# A nanobody against a Streptomyces peptidase inhibitor of family I36

The target, Streptomyces family I36 peptidase inhibitor: MNTRRLLRAAAAAGIVVSAVAMGTGSAGAAEKDGWLTSGEFGLFCFQNQGNSVFDLYLHDDNFSNDYFKGSQSCAGHTTNDWTESYLNLDTYEWSVHTDSNGNGTDGFIPAGYRGDASSNFRNTISSAYLN

The starting nanobody, numbered sequentially along its chain: QVQLQQSGGGLVQAGGSLRLSCAASGRTDSIYFTGWFRQAPGKEREFVGGISGSSGRTTYADSVRGRFTISRDDAKATVYLQMNSLKPEDTAVYYCATLSVPGGVREPENYDIWGQGTQVTVSS

Co-folded model of the target and the binder:
Amino acid sequence: MNTRRLLRAAAAAGIVVSAVAMGTGSAGAAEKDGWLTSGEFGLFCFQNQGNSVFDLYLHDDNFSNDYFKGSQSCAGHTTNDWTESYLNLDTYEWSVHTDSNGNGTDGFIPAGYRGDASSNFRNTISSAYLN
Amino acid sequence: QVQLQQSGGGLVQAGGSLRLSCAASGRTDSIYFTGWFRQAPGKEREFVGGISGSSGRTTYADSVRGRFTISRDDAKATVYLQMNSLKPEDTAVYYCATLSVPGGVREPENYDIWGQGTQVTVSS
């Protein structure tokens, strides 16, 4: 089982778990650094996985305090309501939502899939969750 | 191609329960998401809930959360809608539908294949 799913199960049970990814010989758990790596879910500010990426490893309830990183033209802009395409390099499905805290309308993106956000999701995504 | 056959439904007293079934046939390995929608007379079709073919994760409209449960039986290629604590406002024709591509699951216009519909009537 993926460590992230174990953390989610423990949080649902109200248990404080210190079994965070131990960073074992890898910086691969370094989410939100503007580099989409294997095991992460990527949300891009341009279509066709273009320009800056908001890279996620754990779910995110509210994009409003998150910003694109790196040196491309969307860098420094909030990721909230600023996604035009996606690439799921995770082994798990992710869901995306148009309001914070998983509210609004839902979209489901299976592992390994990429595409442009549909009209209902283009520049409206505000939260995302590991399924 | 996928075909959907619905069963269940009927008349039930408020507070009662019903289970609807949506049996898929054909190329069922192409089903990404199965959604349930409902349409009351004079109203637009509205999302009720659904289940991912990939993860088995479910999502529900706020009006039914906590009362309705969606499950699947992969061996039978069947999705179920268990409706508990039914209210007169749940009276509608219920439809199941499937998505064959990733996308938004609450918008009826995204769904490719629709079941024939079944009437649910909840008396007060």

All the structures and outcomes here come from computation, with nothing measured by experiment.

## The binder's loops around target Phe108

Our first trial puts tyrosine in place of Phe33, arginine in place of Ser54 and lysine in place of Gly103. Introduced into this binder, the set is a large predicted setback for binding. Originally, Phe33 in CDR1 rests on target Phe108, Ser54 in CDR2 touches target Pro110, and Gly103 in CDR3 hydrogen-bonds to Phe108, backbone to backbone. Long cationic side chains may crowd these sites, but the variant has no reliable pose to check.

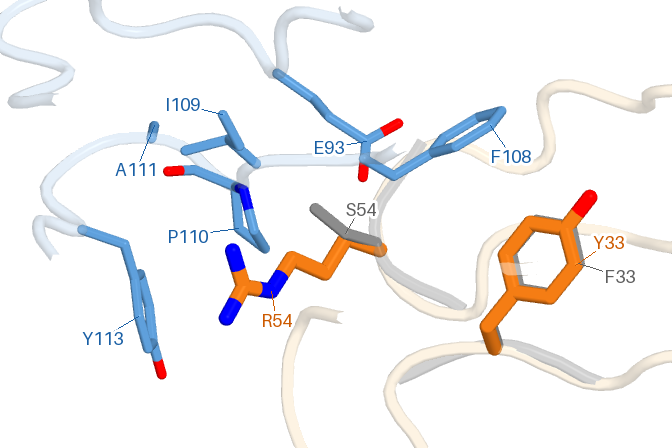
Arginine in place of Ser54 and tyrosine in place of Phe33, overlaid on the earlier pose near target Glu93, Phe108 and Pro110, with old side chains gray, new ones orange and target residues blue. These views use one predicted model apiece and draw its polar contacts as dashes; the text goes by what most predictions agree on, which may be fewer bonds.

Next come serine in place of Tyr32, glutamine in place of Ser54 and phenylalanine in place of Pro102. Here's the takeaway: predicted binding deteriorates. Binder Tyr32 and Pro102 both lie against target Pro110 and Tyr113, so both rings covering that patch change together. The new arrangement is uncertain, and we keep the starting design.

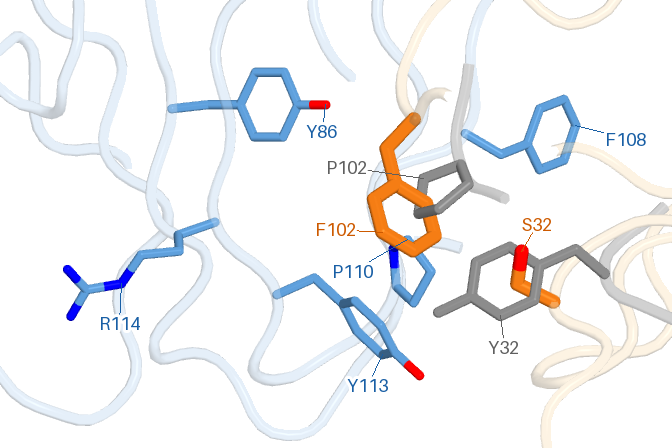
Phenylalanine in place of Pro102 and serine in place of Tyr32, near target Phe108, Pro110 and Tyr113.

Now take leucine in place of Phe33, glutamate in place of Thr59 and leucine in place of Pro102. Once these mutations are made, the binder is expected to grip far more loosely than the current lead. Thr59 hydrogen-bonds to target Asp106, so a glutamate there could bring like charges together. Without a dependable pose, that remains a guess.

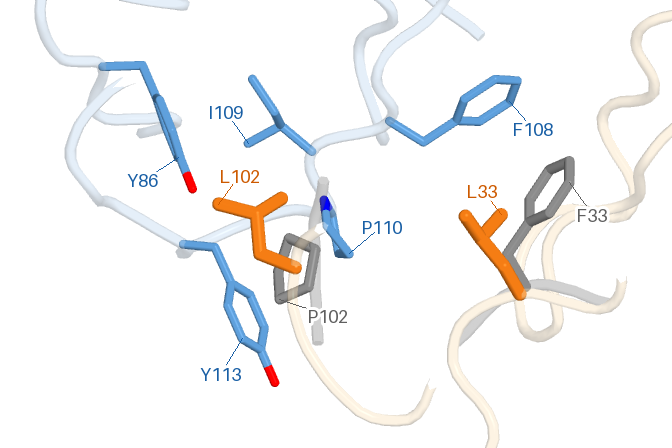
Leucines in place of Pro102 and Phe33, overlaid on the earlier pose near target Phe108, Pro110 and Tyr113.

## CDR3 and the target's Thr105 to Phe121 surface

Aspartate in place of Gly103, introduced alone, is a large predicted improvement. The glycine offers only its backbone bond to target Phe108. The aspartate hydrogen-bonds to target Tyr86 and Ser118, including the serine's backbone, and nestles against Tyr86 and Phe121. Meanwhile, binder Pro102 takes over the backbone bond to Phe108 and meets Ile109, and binder Ser54 gains a bond to Glu93. The carboxylate seems to reach donors that glycine cannot. This becomes the current lead.

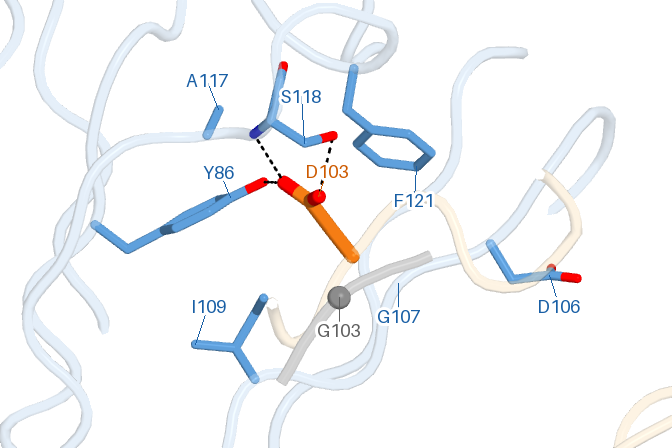
Aspartate in place of Gly103, with target Tyr86, Ser118 and Phe121.

Here's the takeaway for leucine in place of Thr59 with aspartate in place of Gly104: predicted binding deteriorates sharply. Leucine lies against target Asp106 and Phe108 but gives up threonine's hydrogen bond. Binder Asp104 trades a backbone bond with Asp106 for a bond to target Thr105, and touches Asn120 and Phe121. Binder Pro102 also loses its hold on Phe108, Ile109 and Pro110, which may outweigh those gains.

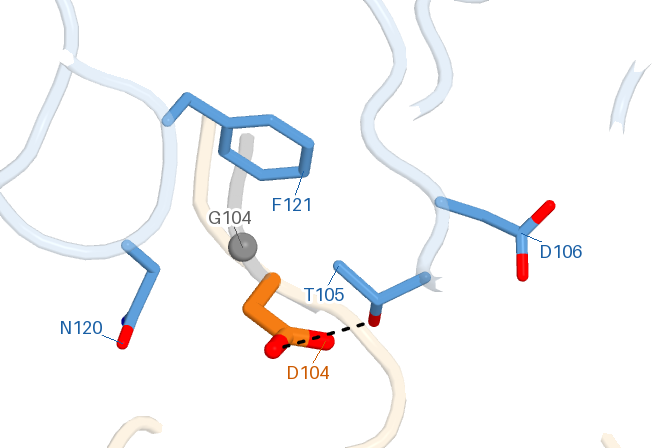
Aspartate in place of Gly104, with target Thr105, Asp106, Asn120 and Phe121.

The next trial combines asparagine in place of Tyr32, leucine in place of Thr59 and aspartate in place of Gly104. With these made, the binder should grip more tightly than the current lead, by prediction, and all three are carried forward. Only Asn32 distinguishes this from the previous trial, so it makes the difference in this setting. It gives up tyrosine's packing on target Pro110 and Tyr113 and bonds to the backbone of Phe108. Binder Pro102 now touches Phe108 and keeps Ile109, while Arg57 bonds to target Ser95 and Asp103 to target Asn120. Perhaps the smaller residue lets the loops settle together.

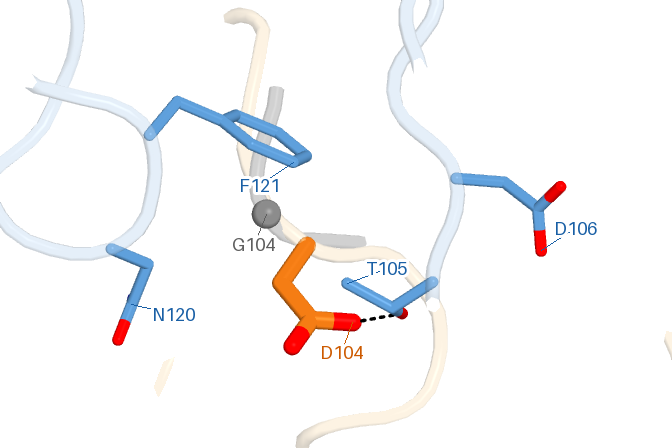
Aspartate in place of Gly104, beside target Thr105, Asn120 and Phe121.

## CDR2, CDR3 and the target's acidic residues

Introduced into this binder, aspartate in place of Ser52 is a large predicted setback. The serine hydrogen-bonds to target Glu93 and sits against Phe108. No trustworthy pose emerges, but the likely trouble is that a hydroxyl can donate to glutamate, whereas a carboxylate repels it.

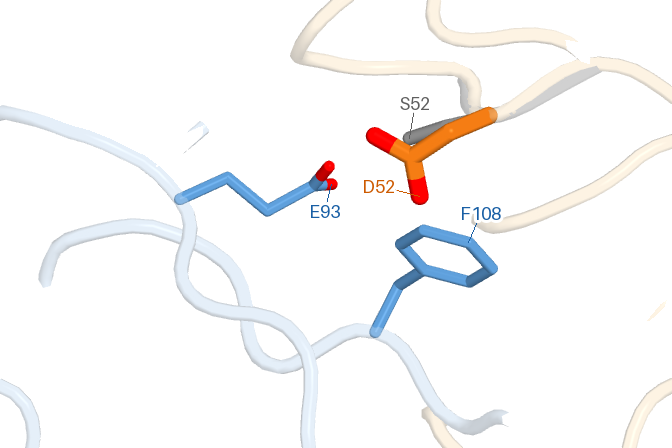
Aspartate in place of Ser52, overlaid on the earlier pose beside target Glu93 and Phe108.

Here's the takeaway for isoleucine in place of Leu59 with serine in place of Asn110: predicted binding improves, and both join the current lead. Isoleucine covers target Asp106 and Phe108, just as leucine does. Binder Ser110, in CDR3, only grazes target Asn120, where asparagine made a hydrogen bond, and Pro102 slips off Phe108. These contacts don't explain the gain, and we can't credit either mutation alone.

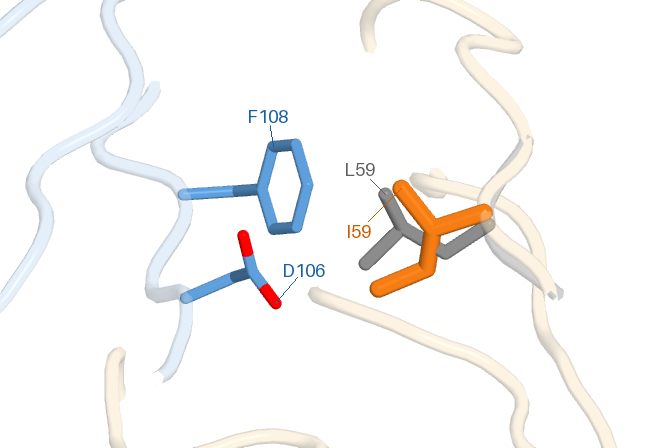
Isoleucine in place of Leu59, against target Asp106 and Phe108.

Now consider histidine in place of Ser55, tryptophan in place of Pro102 and glutamine in place of Asp104. Once they are made, the modelled grip is much looser than the current lead's. Ser55 bonds to target Glu93, Pro102 rests on Ile109 and Tyr113, and Asp104 bonds to Thr105. Every replacement is larger, so crowding is plausible, though the variant can't be placed with confidence.

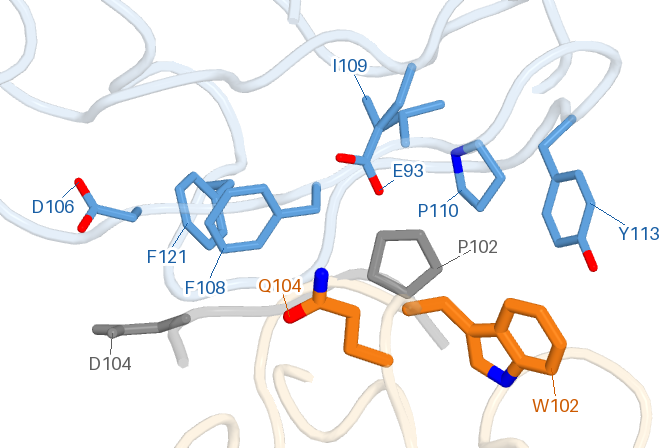
Tryptophan in place of Pro102 and glutamine in place of Asp104, near target Ile109, Tyr113 and Phe121.

Glycine in place of Asn32 and glycine in place of Ser52, introduced together, are a major predicted setback. They remove the side chains at the positions that bond to the target's Phe108 backbone and to Glu93. Glycine may also loosen both loops, although we have no firm pose to show it.

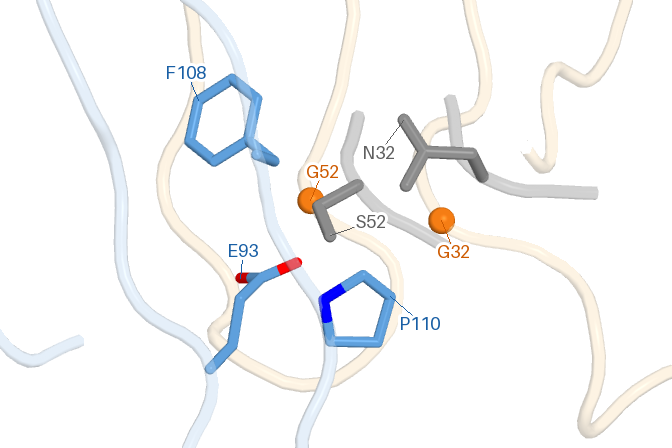
Glycines in place of Asn32 and Ser52, near target Glu93 and Phe108.

The takeaway for leucine in place of Ser54 with histidine in place of Asp104 is that computed binding falls steeply. Leucine cannot reproduce serine's bond to target Glu93, and a histidine ring may fit poorly among target Thr105, Asn120 and Phe121. The pose is unresolved, so either could be responsible.

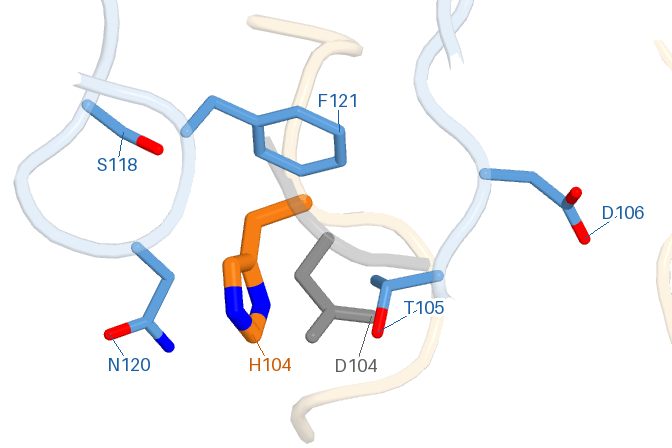
Histidine in place of Asp104, among target Thr105, Asn120 and Phe121.

Once we put leucine in place of Pro102 and asparagine in place of Asp103, the binder is predicted to hold far more loosely than the current lead. Leucine leaves target Tyr113 and spreads across Tyr86, Gly107, Phe108, Ile109 and Phe121. Asparagine keeps the bond to Ser118 but loses Asn120. Over in CDR2, Ser54 and Arg57 lose their bonds to target Glu93 and Ser95, and Ile59 leaves Phe108. Broader local packing seems to come at the neighboring loop's expense.

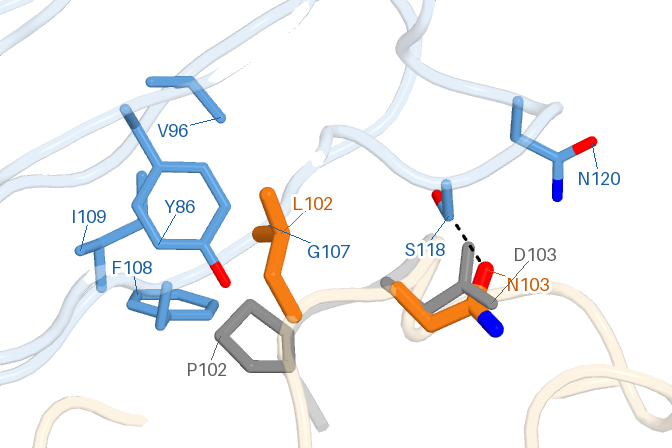
Leucine in place of Pro102 and asparagine in place of Asp103, near target Tyr86, Ile109, Ser118 and Asn120.

Next we introduce tryptophan in place of Ser52, lysine in place of Ser54 and leucine in place of Arg106. Together they are a severe predicted setback. Both serines bond to target Glu93, and Arg106 forms a salt bridge with target Asp106 that leucine cannot make. Lysine might in principle pair with Glu93, but no credible pose supports that.

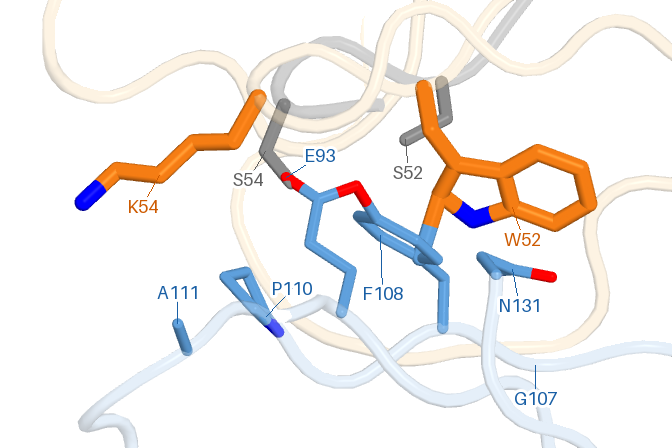
Tryptophan in place of Ser52 and lysine in place of Ser54, near target Glu93, Phe108 and Pro110.

## CDR3 and CDR1 along the target's Asp106 to Ile109 strand

Here's the takeaway for asparagine in place of Asp103, tyrosine in place of Asp104 and tryptophan in place of Val105: predicted binding deteriorates greatly. Binder Val105 pairs its backbone with target Asp106 and leans on Phe108. Large rings here and next door could disturb that pairing, and both carboxylates disappear too. The new contacts are unknown.

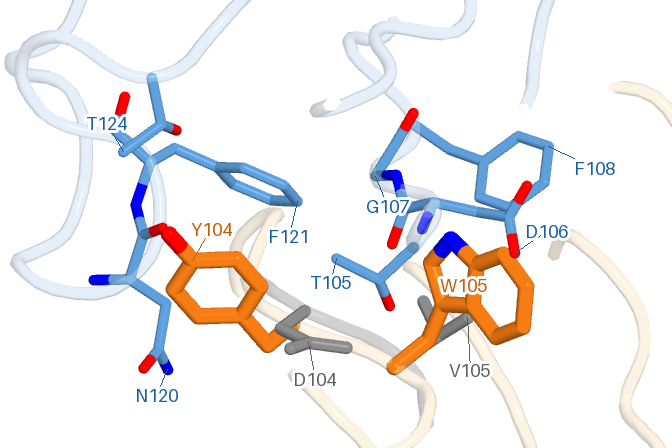
Tyrosine in place of Asp104 and tryptophan in place of Val105, overlaid on the earlier pose near target Thr105, Asp106 and Phe108.

With methionine in place of Asp103, histidine in place of Val105 and isoleucine in place of Arg106, the expected grip is far looser than the current lead's. Methionine is a poor partner for target Ser118 and Asn120, and isoleucine has no charge to offer Asp106. Losing those polar links is a reasonable explanation, though the placement is again uncertain.

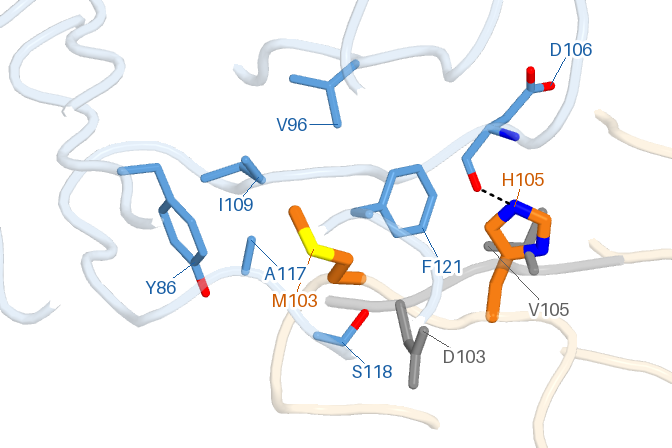
Methionine in place of Asp103 and histidine in place of Val105, near target Asp106, Ser118 and Phe121.

Introduced by itself, asparagine in place of Pro102 is a large predicted setback. It keeps contact with target Ile109, adds Gly107 and Phe108, and even bonds to the Phe108 backbone. But it leaves Tyr113, while binder Ser54 loses Glu93 and Asp104 loses Phe121. Proline's rigid ring may hold a loop shape that the other contacts depend on.

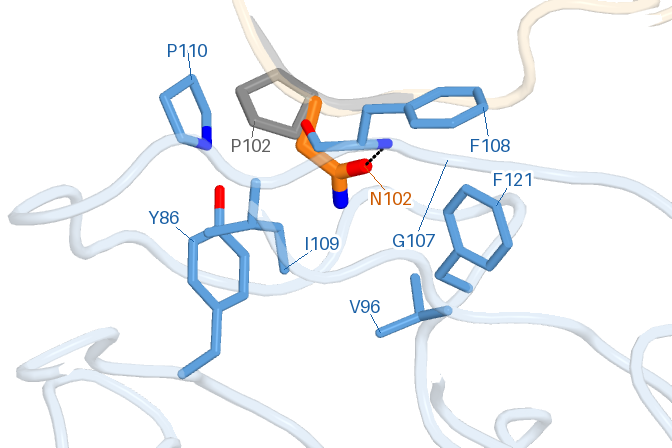
Asparagine in place of Pro102, near target Gly107, Phe108 and Ile109.

The takeaway for threonine in place of Phe33 is that predicted binding holds about steady. Both side chains rest on target Phe108, which suggests that an aromatic ring is dispensable here. The current lead keeps its phenylalanine.

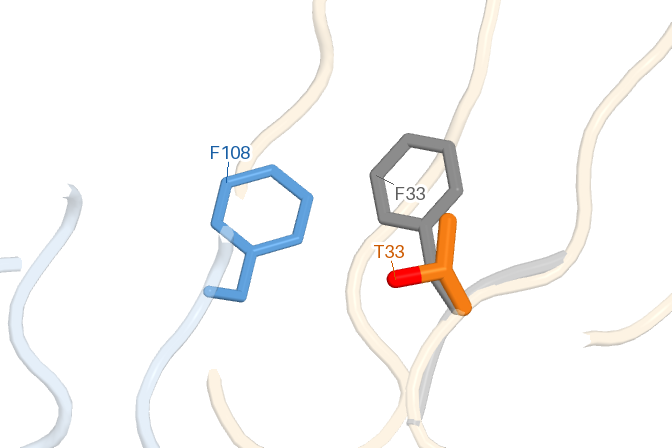
Threonine in place of Phe33, beside target Phe108.

Once we put valine in place of Ile59, isoleucine in place of Pro102 and glutamine in place of Arg106, the predicted grip is much weaker than the current lead's. Valine preserves the contacts with target Asp106 and Phe108, and isoleucine extends its packing to Tyr86, Phe108 and Pro110. Glutamine bonds to target Asp106 and the backbone of target Gly104, but the salt bridge is gone. Binder Ser54 also trades its Glu93 bond for contact with Pro110. The lost charge, the lost proline or both may be the cause.

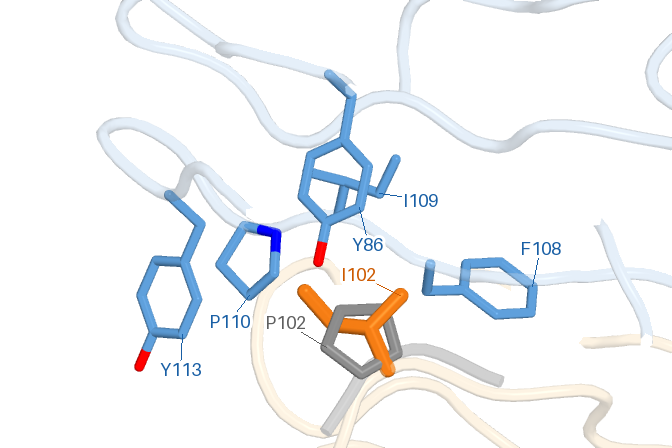
Isoleucine in place of Pro102, among target Tyr86, Phe108, Ile109, Pro110 and Tyr113.

## The whole interface

The best design comes from the eighth trial and carries Asn32, Ile59, Asp103, Asp104 and Ser110. Its interface is modelled with confidence, and it is predicted to bind far better than the start.

Its sequence: QVQLQQSGGGLVQAGGSLRLSCAASGRTDSINFTGWFRQAPGKEREFVGGISGSSGRTIYADSVRGRFTISRDDAKATVYLQMNSLKPEDTAVYYCATLSVPDDVREPESYDIWGQGTQVTVSS

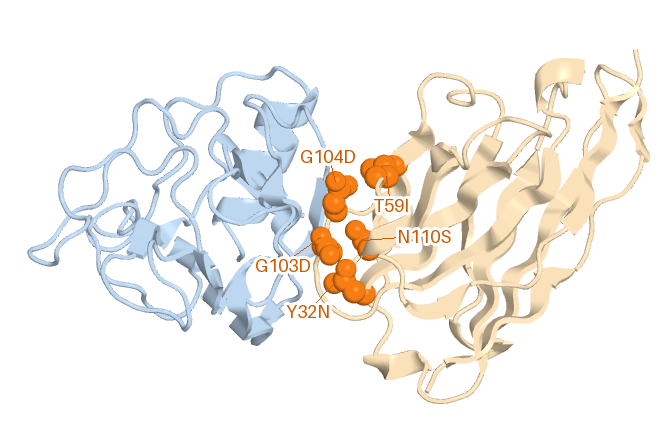
The final complex, with the target pale blue, the binder pale orange and the side chains that differ from the start as orange spheres.

So what does this target want? The predictions favor a binder that surrounds target Phe108, with Asn32 bonding to its backbone and with Ile59, Val105 and either phenylalanine or threonine at 33 packing against it. They favor small hydroxyl side chains at binder positions 52, 54 and 55 facing target Glu93, and Arg106 paired with target Asp106. In CDR3, the clearest gain is Asp103, reaching target Ser118. Asp104 fits beside target Thr105, but features in a gain only alongside Asn32.

The predictions argue against an acid at binder position 52 and against replacing Pro102, even with residues that touch more of the target. Bulky residues at the CDR2 serines or at positions 104 and 105, and loss of the Arg106 charge, also look unfavorable, though we see those only in combination with other mutations.